Side-chain swaps in a nanobody against an Acinetobacter phosphopantetheinyl transferase

The target was a 4'-phosphopantetheinyl transferase domain-containing protein from Acinetobacter: MKIFVHYLCLEKLLNTESSTNKKVLTKIEKKNIQNQRNFYLKEFLHTDKPINITEDRYGKPYAIDYPHLCFNQSHSQSFYALVYNKQNVHVGVDIEDFSRSIHMDALAKRYFHIEEVRKWEEMGKSKKIWLKIWTIKEAVLKAHGLGIRLSLKTLNTNIDDKTNMGIVRHEQLGRFRYQCFDMKSSMMTIAYQDLGMDAEIFFK

The starting binder was this nanobody: QVQLQESGGGLVQAGGSLRLSCAASGSSISNAAAGWYRQAPGKQREFVAISSTGFTGYAGSVKGRFTISRDNAKNTVYLQMNSLEPEDTAVYYCNVMLGDEPYWGQGTQVTVSA

Predicted starting complex, target first:
């Protein structure tokens, strides 16, 4: 089972002057991202026809005419990631810059499982560990994508500082596999539905 | 079609270094994503490092110890492995992506003794 990844500098993708507010994309910048996403997906599908992409009732994009195409995207202040497959494997991606200013204690208190907080504190409140936990949770929720509203506190990632792969199990979500990628300036996590095997992940 | 030949594996003591090479023939890889994966016995093949246009990336377990590089004139990608640990013991595979088609080398064994 193959999952493909594009990872790009966001500034190159936007093809515009730098935004003074990297938290908010302009309408033009959002359109540029959508156009580039569709270009990659059209190449993957070997089609010159427009891809009819819409959103489900939860805002997750999907391709109406290609039911086996699963994809997801994420951006940070500096980077963009797109993941996809045509094997009907639900997939999610989350990416965060290491340079991002984060209220780690407040967000961990609000969103982390008690065991994750304990593990994070044992690791000296490492920002790297914090970002692994955060991006796994976000990627899993995006891979699930089917409208389950869930307290993130009930989702235990069971991470440690030496592994970048694992399985997340939750009574309401089911089972997901994940892989974390420590990219030069960002943490990127890909999560996908556990179908009994690990996916091979290929950067393009 | 591209053919990939890895070299540079072997037996090394913990804390040692190795440099892996992946020479490509049959097609240029200068514009292709090229990387390294590894497989330990009884485990799935896992990502180690990637070199693509505009970026490099590493698995967290090897960051700071491993460095991927390219020599486009030799159509070759390298993996410099420093501060090796027994957990790095695996068969290391070169991968090149042409379109959505993955090409693999035969693999080279790296064994790190305690």
């Amino acid at each position: 089972m193959k999952i493909f990844v594009h990872y790009l500098c966001l500034e190159k993708l936007l093809n515009t002057e730098s935004s003074t507010n990297k938290k908010v994309l302009t309408k033009i910048e959002k359109k540029n991202i959508q156009n580039q996403r569709n270009f990659y997906l059209k190449e993957f599908l070997h089609t010159d026809k427009p891809i009819n992409i819409t959103e489900d009732r939860y805002g997750k994009p999907y391709a109406i005419d290609y039911p086996h195409l699963c994809f997801n995207q994420s951006h940070s202040q500096s980077f963009y990631a797109l993941v996809y497959n045509k094997q009907n494997v639900h997939v999610g991606v989350d990416i965060e810059d290491f340079s991002r200013s984060i209220h780690m204690d407040a967000l961990a208190k609000r969103y982390f499982h008690i065991e994750e907080v304990r593990k994070w504190e044992e690791m000296g409140k490492s920002k790297k560990i914090w970002l692994k936990i955060w991006t796994i949770k976000e990627a899993v929720l995006k891979a699930h994508g089917l409208g389950i509203r869930l307290s993130l506190k009930t989702l235990n990632t069971n991470i440690d500082d030496k592994t970048n792969m694992g399985i997340v199990r939750h009574e309401q979500l089911g089972r997901f596999r994940y892989q974390c990628f420590d990219m030069k300036s960002s943490m990127m996590t890909i999560a996908y539905q556990d179908l009994g095997m690990d996916a091979e992940i290929f950067f393009k | 079609q591209v053919q990939l030949q890895e070299s540079g594996g072997g037996l090394v003591q913990a804390g040692g270094s190795l440099r892996l090479s992946c020479a490509a023939s049959g097609s240029s890889i200068s514009n292709a994503a090229a990387g390294w994966y590894r497989q330990a016995p009884g485990k799935q093949r896992e990502f180690v490092a990637i070199s693509s246009t505009g970026f490099t990336g590493y698995a967290g377990s090897v960051k700071g110890r491993f460095t991927i590089s390219r020599d486009n004139a030799k159509n070759t990608v390298y993996l410099q492995m420093n501060s090796l640990e027994p957990e790095d013991t695996a068969v290391y595979y070169c991968n090149v992506m042409l379109g959505d088609e993955p090409y693999w080398g035969q693999g080279t064994q790296v064994t790190v003794s305690a």

The site lay mainly on strands near the two ends of the target's chain. These offered hydrophobic side chains such as Phe4, Tyr7, Met183, Phe202 and Phe203, bordered by charged ones such as Glu43, Asp182, Lys184, Glu200 and Lys204. Residues are numbered sequentially along each chain, without an antibody numbering scheme.

All structures were computer models, and every binding outcome was predicted from them rather than measured. The starting nanobody could not be placed on the target with confidence. Each mutant was built on the best design so far and compared with it.

The first mutant, changing asparagine 95 to glycine at the base of CDR3, showed poorer predicted binding and was set aside. Glycine makes a backbone more flexible, which may have loosened the loop, but neither version had a reliable pose to explain the result.

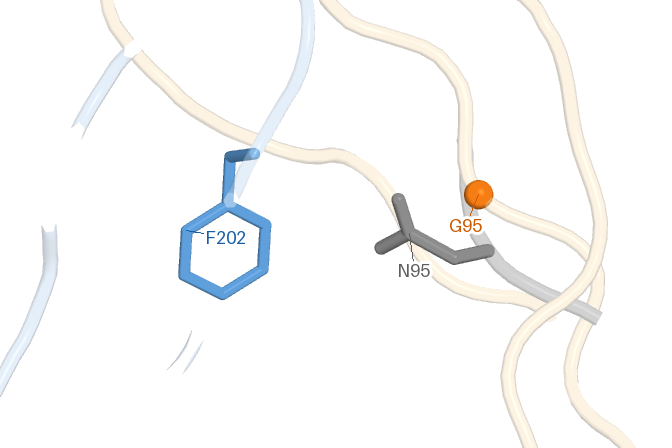
Asparagine 95 to glycine near target Phe202, with the old side chain gray, the new one orange and the target's residues blue. Only one of the repeated predictions is pictured each time, with dashes for its possible hydrogen bonds; the discussion ignores those that don't recur across predictions.

Swapping glycine 57 to phenylalanine in CDR2 gave a mutant predicted to bind about as well as the starting design. Its placement remained uncertain despite the added ring, and the swap was not kept.

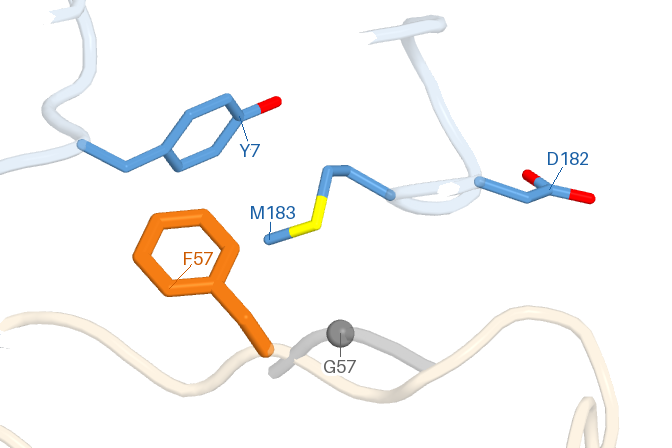
Glycine 57 to phenylalanine, with target Tyr7, Asp182 and Met183.

With isoleucine 50 to leucine and serine 52 to asparagine in CDR2, plus methionine 97 to serine in CDR3, predicted recognition of the target was poorer. There was still no dependable pose, so no single swap could be blamed, and all three were dropped.

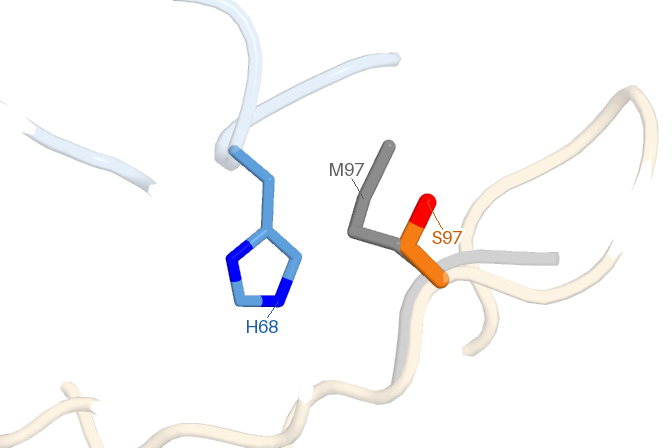
Methionine 97 to serine near target His68, with the old binder laid onto the new pose.

The mutant changing only methionine 97 to phenylalanine showed better predicted binding. The nanobody now took up a defined position, with its Phe97 resting against target Phe4, Phe202 and Lys204. A rigid aromatic ring plausibly suited this patch of two phenylalanines and the hydrocarbon stem of a lysine. This became the best design so far.

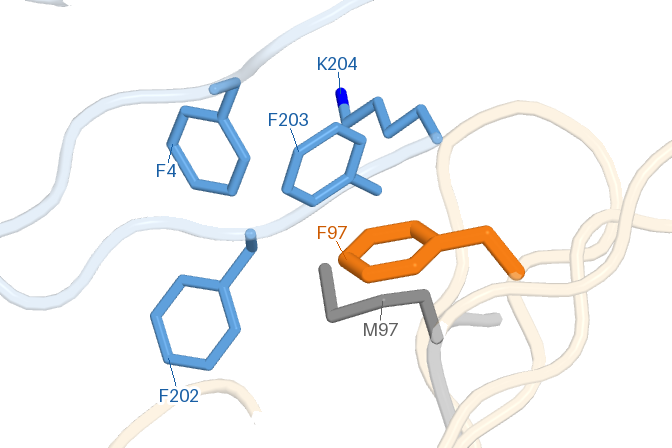
Methionine 97 to phenylalanine, with target Phe4, Phe202, Phe203 and Lys204.

Another mutant combined phenylalanine 55 to isoleucine and glycine 57 to glutamate in CDR2 with glycine 99 to proline in CDR3, and was predicted to bind far worse. Beforehand, binder Phe55 had leaned on target Tyr7 and Met183, Gly57 had grazed target Asp182 and Met183, and Gly99 had brushed target Glu43. Afterward there was no trustworthy pose. A glutamate beside Asp182 might have been repelled, and proline might have distorted CDR3, but this mutant could not separate the effects. It was discarded.

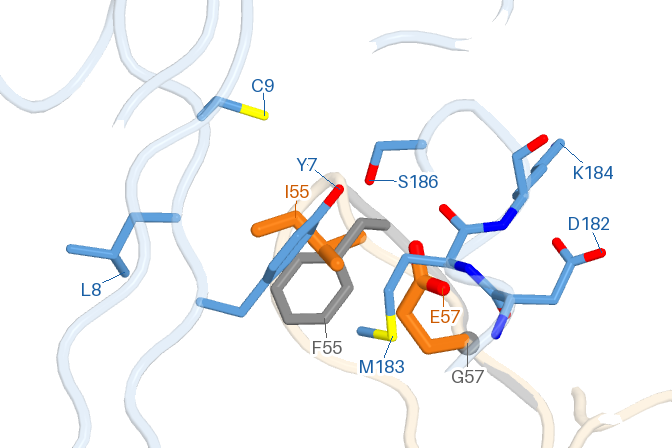
Phenylalanine 55 to isoleucine and glycine 57 to glutamate, with the mutant laid onto the earlier design's pose near target Tyr7, Asp182, Met183 and Lys184.

When phenylalanine 55 to glycine was made alone, predicted recognition improved greatly. The ring's packing against target Tyr7 and Met183 gave way to a faint touch on Tyr7, so added contact at this position was not the explanation. Perhaps removing the bulk, or allowing backbone angles that favor glycine, let CDR2 settle better against the target. Gly55 joined Phe97 in the best design so far.

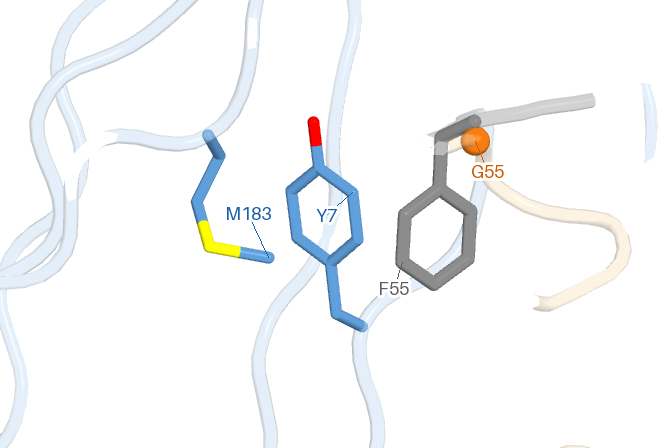
Phenylalanine 55 to glycine, with target Tyr7 and Met183.

The mutant changing serine 52 to phenylalanine in CDR2 showed far poorer predicted binding. Where serine had only skimmed target Tyr7, the ring pressed on both Tyr7 and Met183, and binder Gln44 gained contact with target Met197. However, binder Thr56 lost its backbone hydrogen bond with target Lys184, and the hydrogen bond from framework Tyr37 moved from the backbone of target Phe203 to that of Ile201. In this setting the ring seemed to displace the nanobody, and the mutant was not kept.

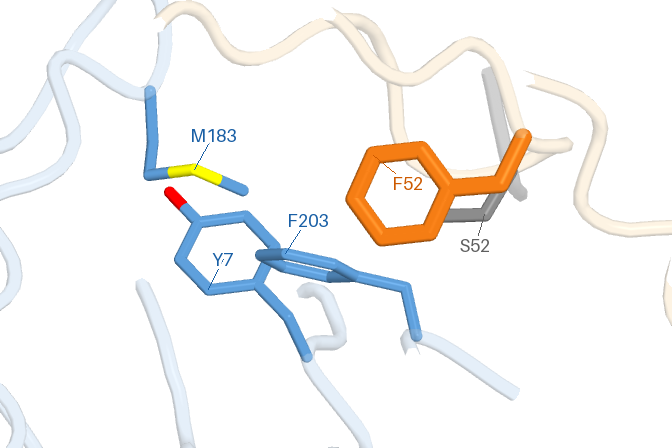
Serine 52 to phenylalanine, with target Tyr7, Met183 and Phe203.

Versus the best design so far, the glycine 57 to tryptophan mutant was predicted to bind far worse. Gly57 had lain close to target Asp182 and Met183, and with tryptophan the pose became uncertain. There was probably no room for a large ring here. Phenylalanine may have made no difference earlier because that design had no settled pose to disturb. Glycine stayed.

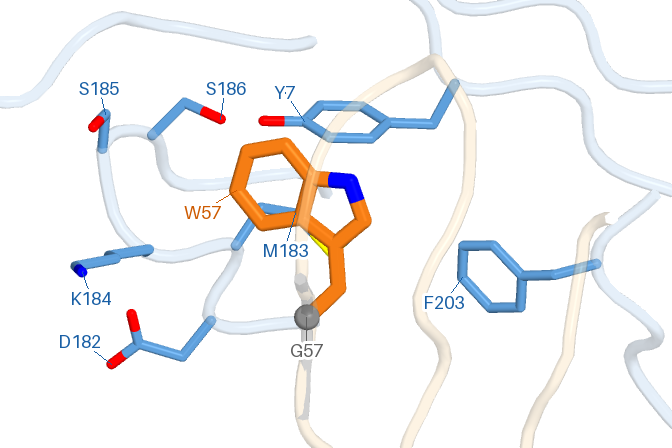
Glycine 57 to tryptophan, with the mutant laid onto the earlier design's pose near target Tyr7, Asp182, Met183 and Lys184.

In a mutant pairing alanine 33 to serine and alanine 34 to valine in CDR1 with serine 52 to phenylalanine, predicted recognition was improved. Binder Ser33 touched target Lys204 more lightly than alanine had, and position 34 made no lasting contact before or after. Phe52 now packed on target Tyr7 without Met183. New hydrogen bonds linked the backbone of binder Gly54 to target Lys184, and binder Asp100 to target His46. Since Phe52 alone had been unfavorable, one or both CDR1 swaps presumably helped the nanobody accommodate it. All three were carried forward in the best design so far.

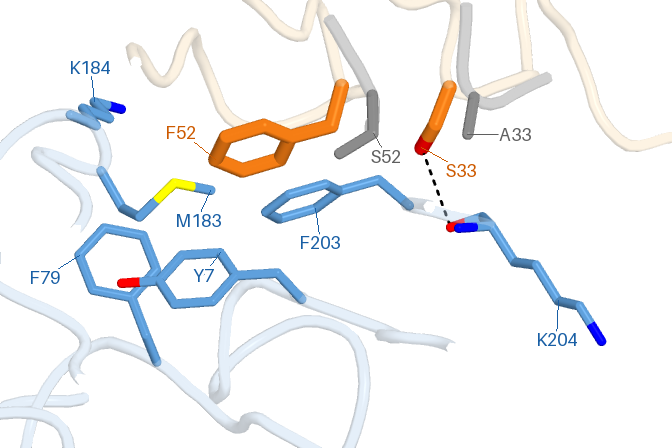
Serine 52 to phenylalanine and alanine 33 to serine, with target residues including Tyr7, Met183, Lys184 and Lys204.

The threonine 56 to phenylalanine mutant showed essentially unchanged predicted binding. This CDR2 position held target Lys184 through a hydrogen bond between the two backbones, which survived the swap. The ring found nothing to pack against, and threonine was retained.

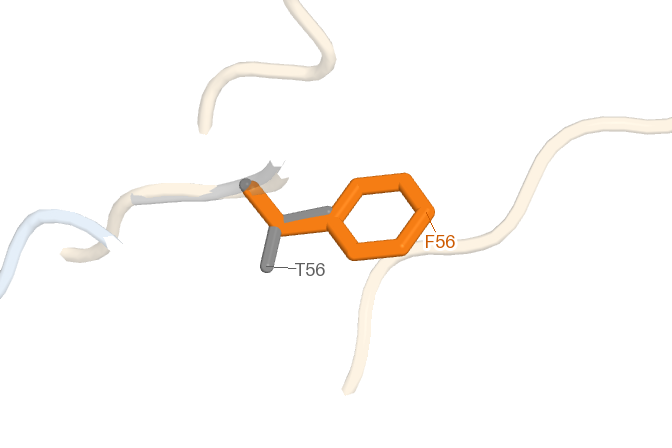
Threonine 56 to phenylalanine, with no target residue close enough to be drawn.

Reverting phenylalanine 97 to methionine gave a mutant predicted to bind far worse. Methionine still reached target Phe4 and Phe202, but no longer Lys204. Binder Tyr37 again switched from the backbone of target Phe203 to Ile201, and binder Gly54 and Thr56 both lost their hydrogen bonds with target Lys184. New contacts from binder Ser33 and Phe52 to target Phe203 did not compensate. The ring at 97 appeared to keep the whole interface aligned, and it stayed.

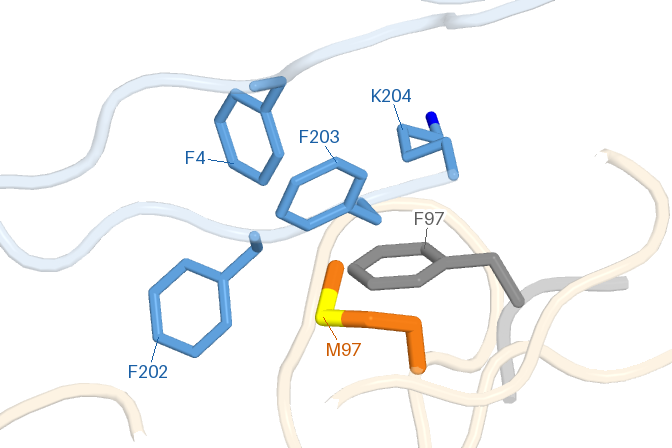
Phenylalanine 97 to methionine, with target Phe4, Phe202, Phe203 and Lys204.

With glycine 54 to arginine and tyrosine 58 to phenylalanine in CDR2, plus aspartate 100 to phenylalanine in CDR3, predicted recognition was far poorer. The backbones of binder Gly54 and Tyr58 had been hydrogen bonded to target Lys184 and Asp182, respectively. Binder Asp100 had packed against target Glu43 and His46, hydrogen bonded to His46 and formed a salt bridge with Lys204. The mutant had no reliable pose and was dropped. Phenylalanine could not replace those polar bonds, and arginine brought positive charge near Lys184, but neither effect was isolated.

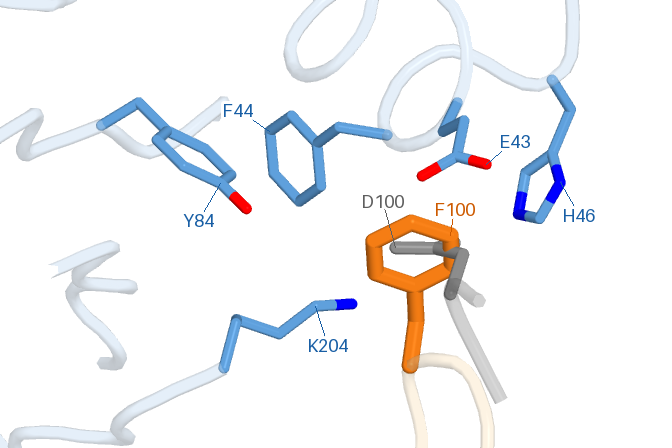
Aspartate 100 to phenylalanine, with target residues including Glu43, His46 and Lys204.

A mutant carrying glycine 57 to glutamine, tyrosine 58 to methionine and aspartate 100 to serine showed far poorer predicted binding. It too could not be placed confidently. Glutamine added bulk where glycine had skirted target Asp182, Met183 and Lys184, methionine altered the residue whose backbone paired with target Asp182, and serine lacked the charge for a salt bridge with target Lys204. Any of these could have contributed, and none was kept.

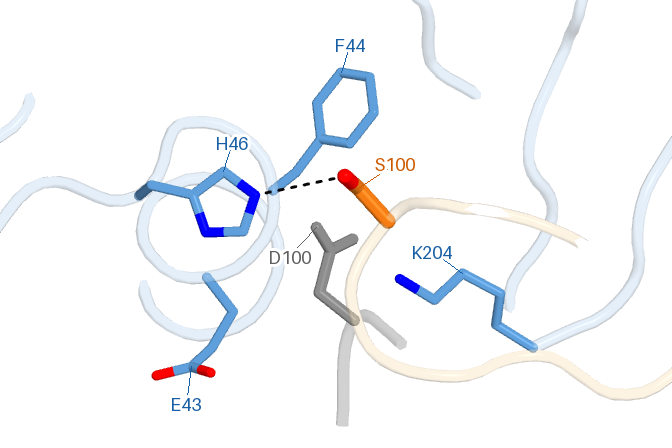
Aspartate 100 to serine, with target Glu43, Phe44, His46 and Lys204.

Versus the best design so far, glycine 99 to proline on its own was predicted to bind far worse. Glycine had made only a glancing contact with target Glu43, yet proline left the pose unresolved. Its constrained backbone may have prevented CDR3 from presenting Phe97 and Asp100 together. Gly99 was retained.

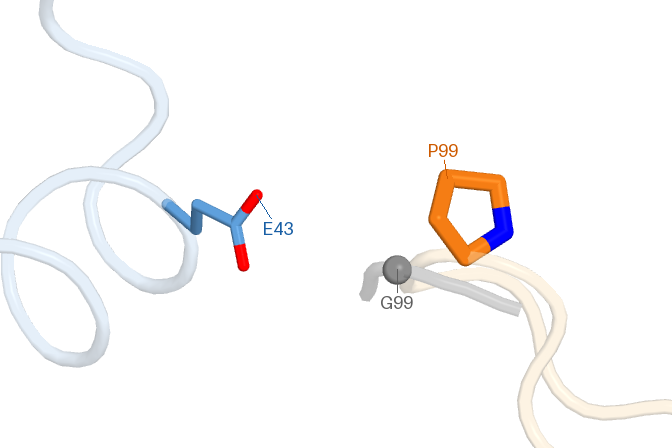
Glycine 99 to proline, with target Glu43.

In the threonine 56 to aspartate mutant, predicted recognition was about equal to that of the best design so far. The backbone bond with target Lys184 persisted, although binder Gly54 lost its own bond to that residue. The added negative charge formed no salt bridge with the lysine. As with phenylalanine, the side chain seemed to matter little, and threonine stayed.

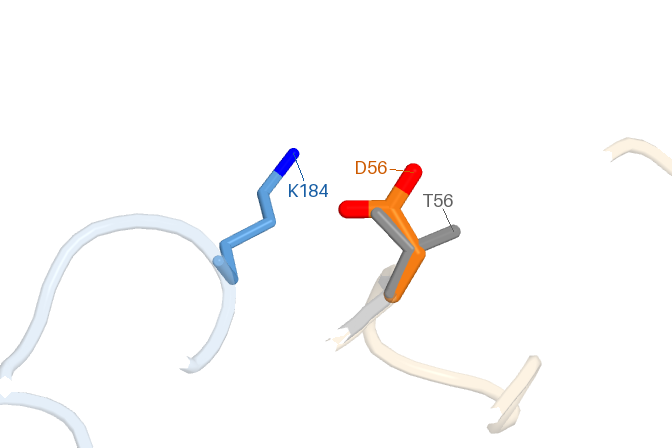
Threonine 56 to aspartate, with target Lys184.

The tyrosine 58 to tryptophan mutant showed far poorer predicted binding. Tryptophan kept the backbone bond with target Asp182 and added packing against it, while binder Thr53 gained contact with target Lys12. However, binder Lys63 came near the like-charged target Lys128, and binder Gly54 lost its bond to target Lys184. That bond had been lost at little cost with Asp56, so repulsion or a shifted fit may have mattered more, though the contacts did not settle it. Tyrosine stayed.

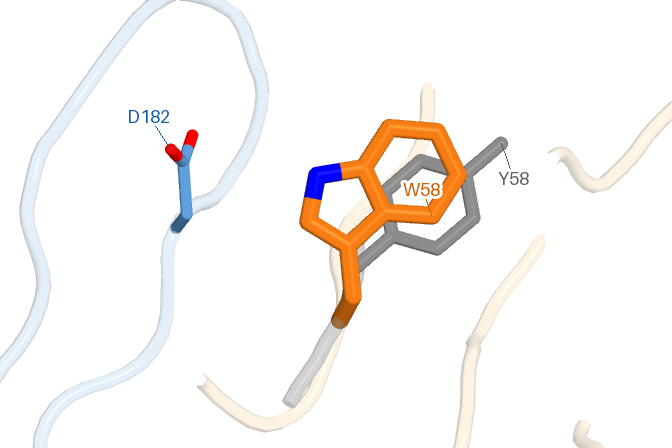
Tyrosine 58 to tryptophan, with target Asp182.

The best design overall carried alanine 33 to serine, alanine 34 to valine, serine 52 to phenylalanine, phenylalanine 55 to glycine and methionine 97 to phenylalanine. It had a confidently modeled interface and was predicted to bind far better than the start.

Its sequence was: QVQLQESGGGLVQAGGSLRLSCAASGSSISNASVGWYRQAPGKQREFVAISFTGGTGYAGSVKGRFTISRDNAKNTVYLQMNSLEPEDTAVYYCNVFLGDEPYWGQGTQVTVSA

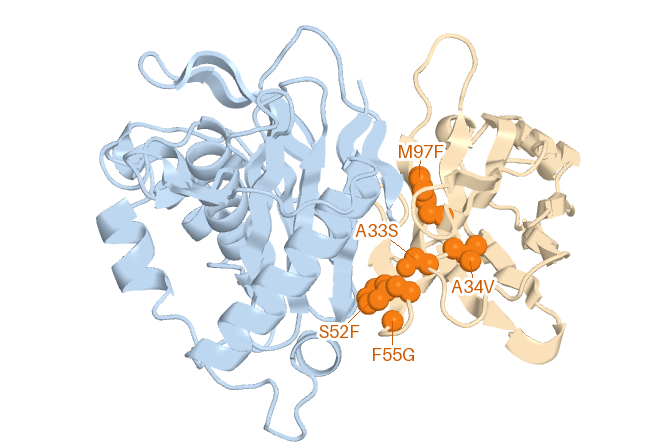
The whole final complex, with the target pale blue, the binder pale orange and the side chains that differ from the start as orange spheres.

For this target, the predictions favored a binder that covered the exposed phenylalanines with hydrophobic side chains. The clearest preference was an aromatic ring at binder position 97, against target Phe4, Phe202 and Lys204. The framework supplied much of the remaining surface, although these positions were never swapped: Tyr37, Arg45 and Trp104 lay on target Phe202, and Phe47 on target Phe181 and Phe203. Tyr37 also bonded to the backbone of target Phe203, and Arg45 paired with target Glu200.

In CDR2, the predictions favored Ile50 against target Phe203, glycine at 55 and 57, and tyrosine at 58, with backbone hydrogen bonds to target Asp182 and Lys184. Position 56 tolerated very different side chains, while phenylalanine at 52, against target Tyr7, was favored only in the company of the CDR1 swaps. In CDR3, they favored glycine at 99 and pointed to an acidic side chain at 100 for target His46 and Lys204, though that position was never changed alone. They argued against methionine at 97, proline at 99, bulk at 55 or 57, tryptophan at 58, and extra packing gained at the expense of the backbone bonds to the target.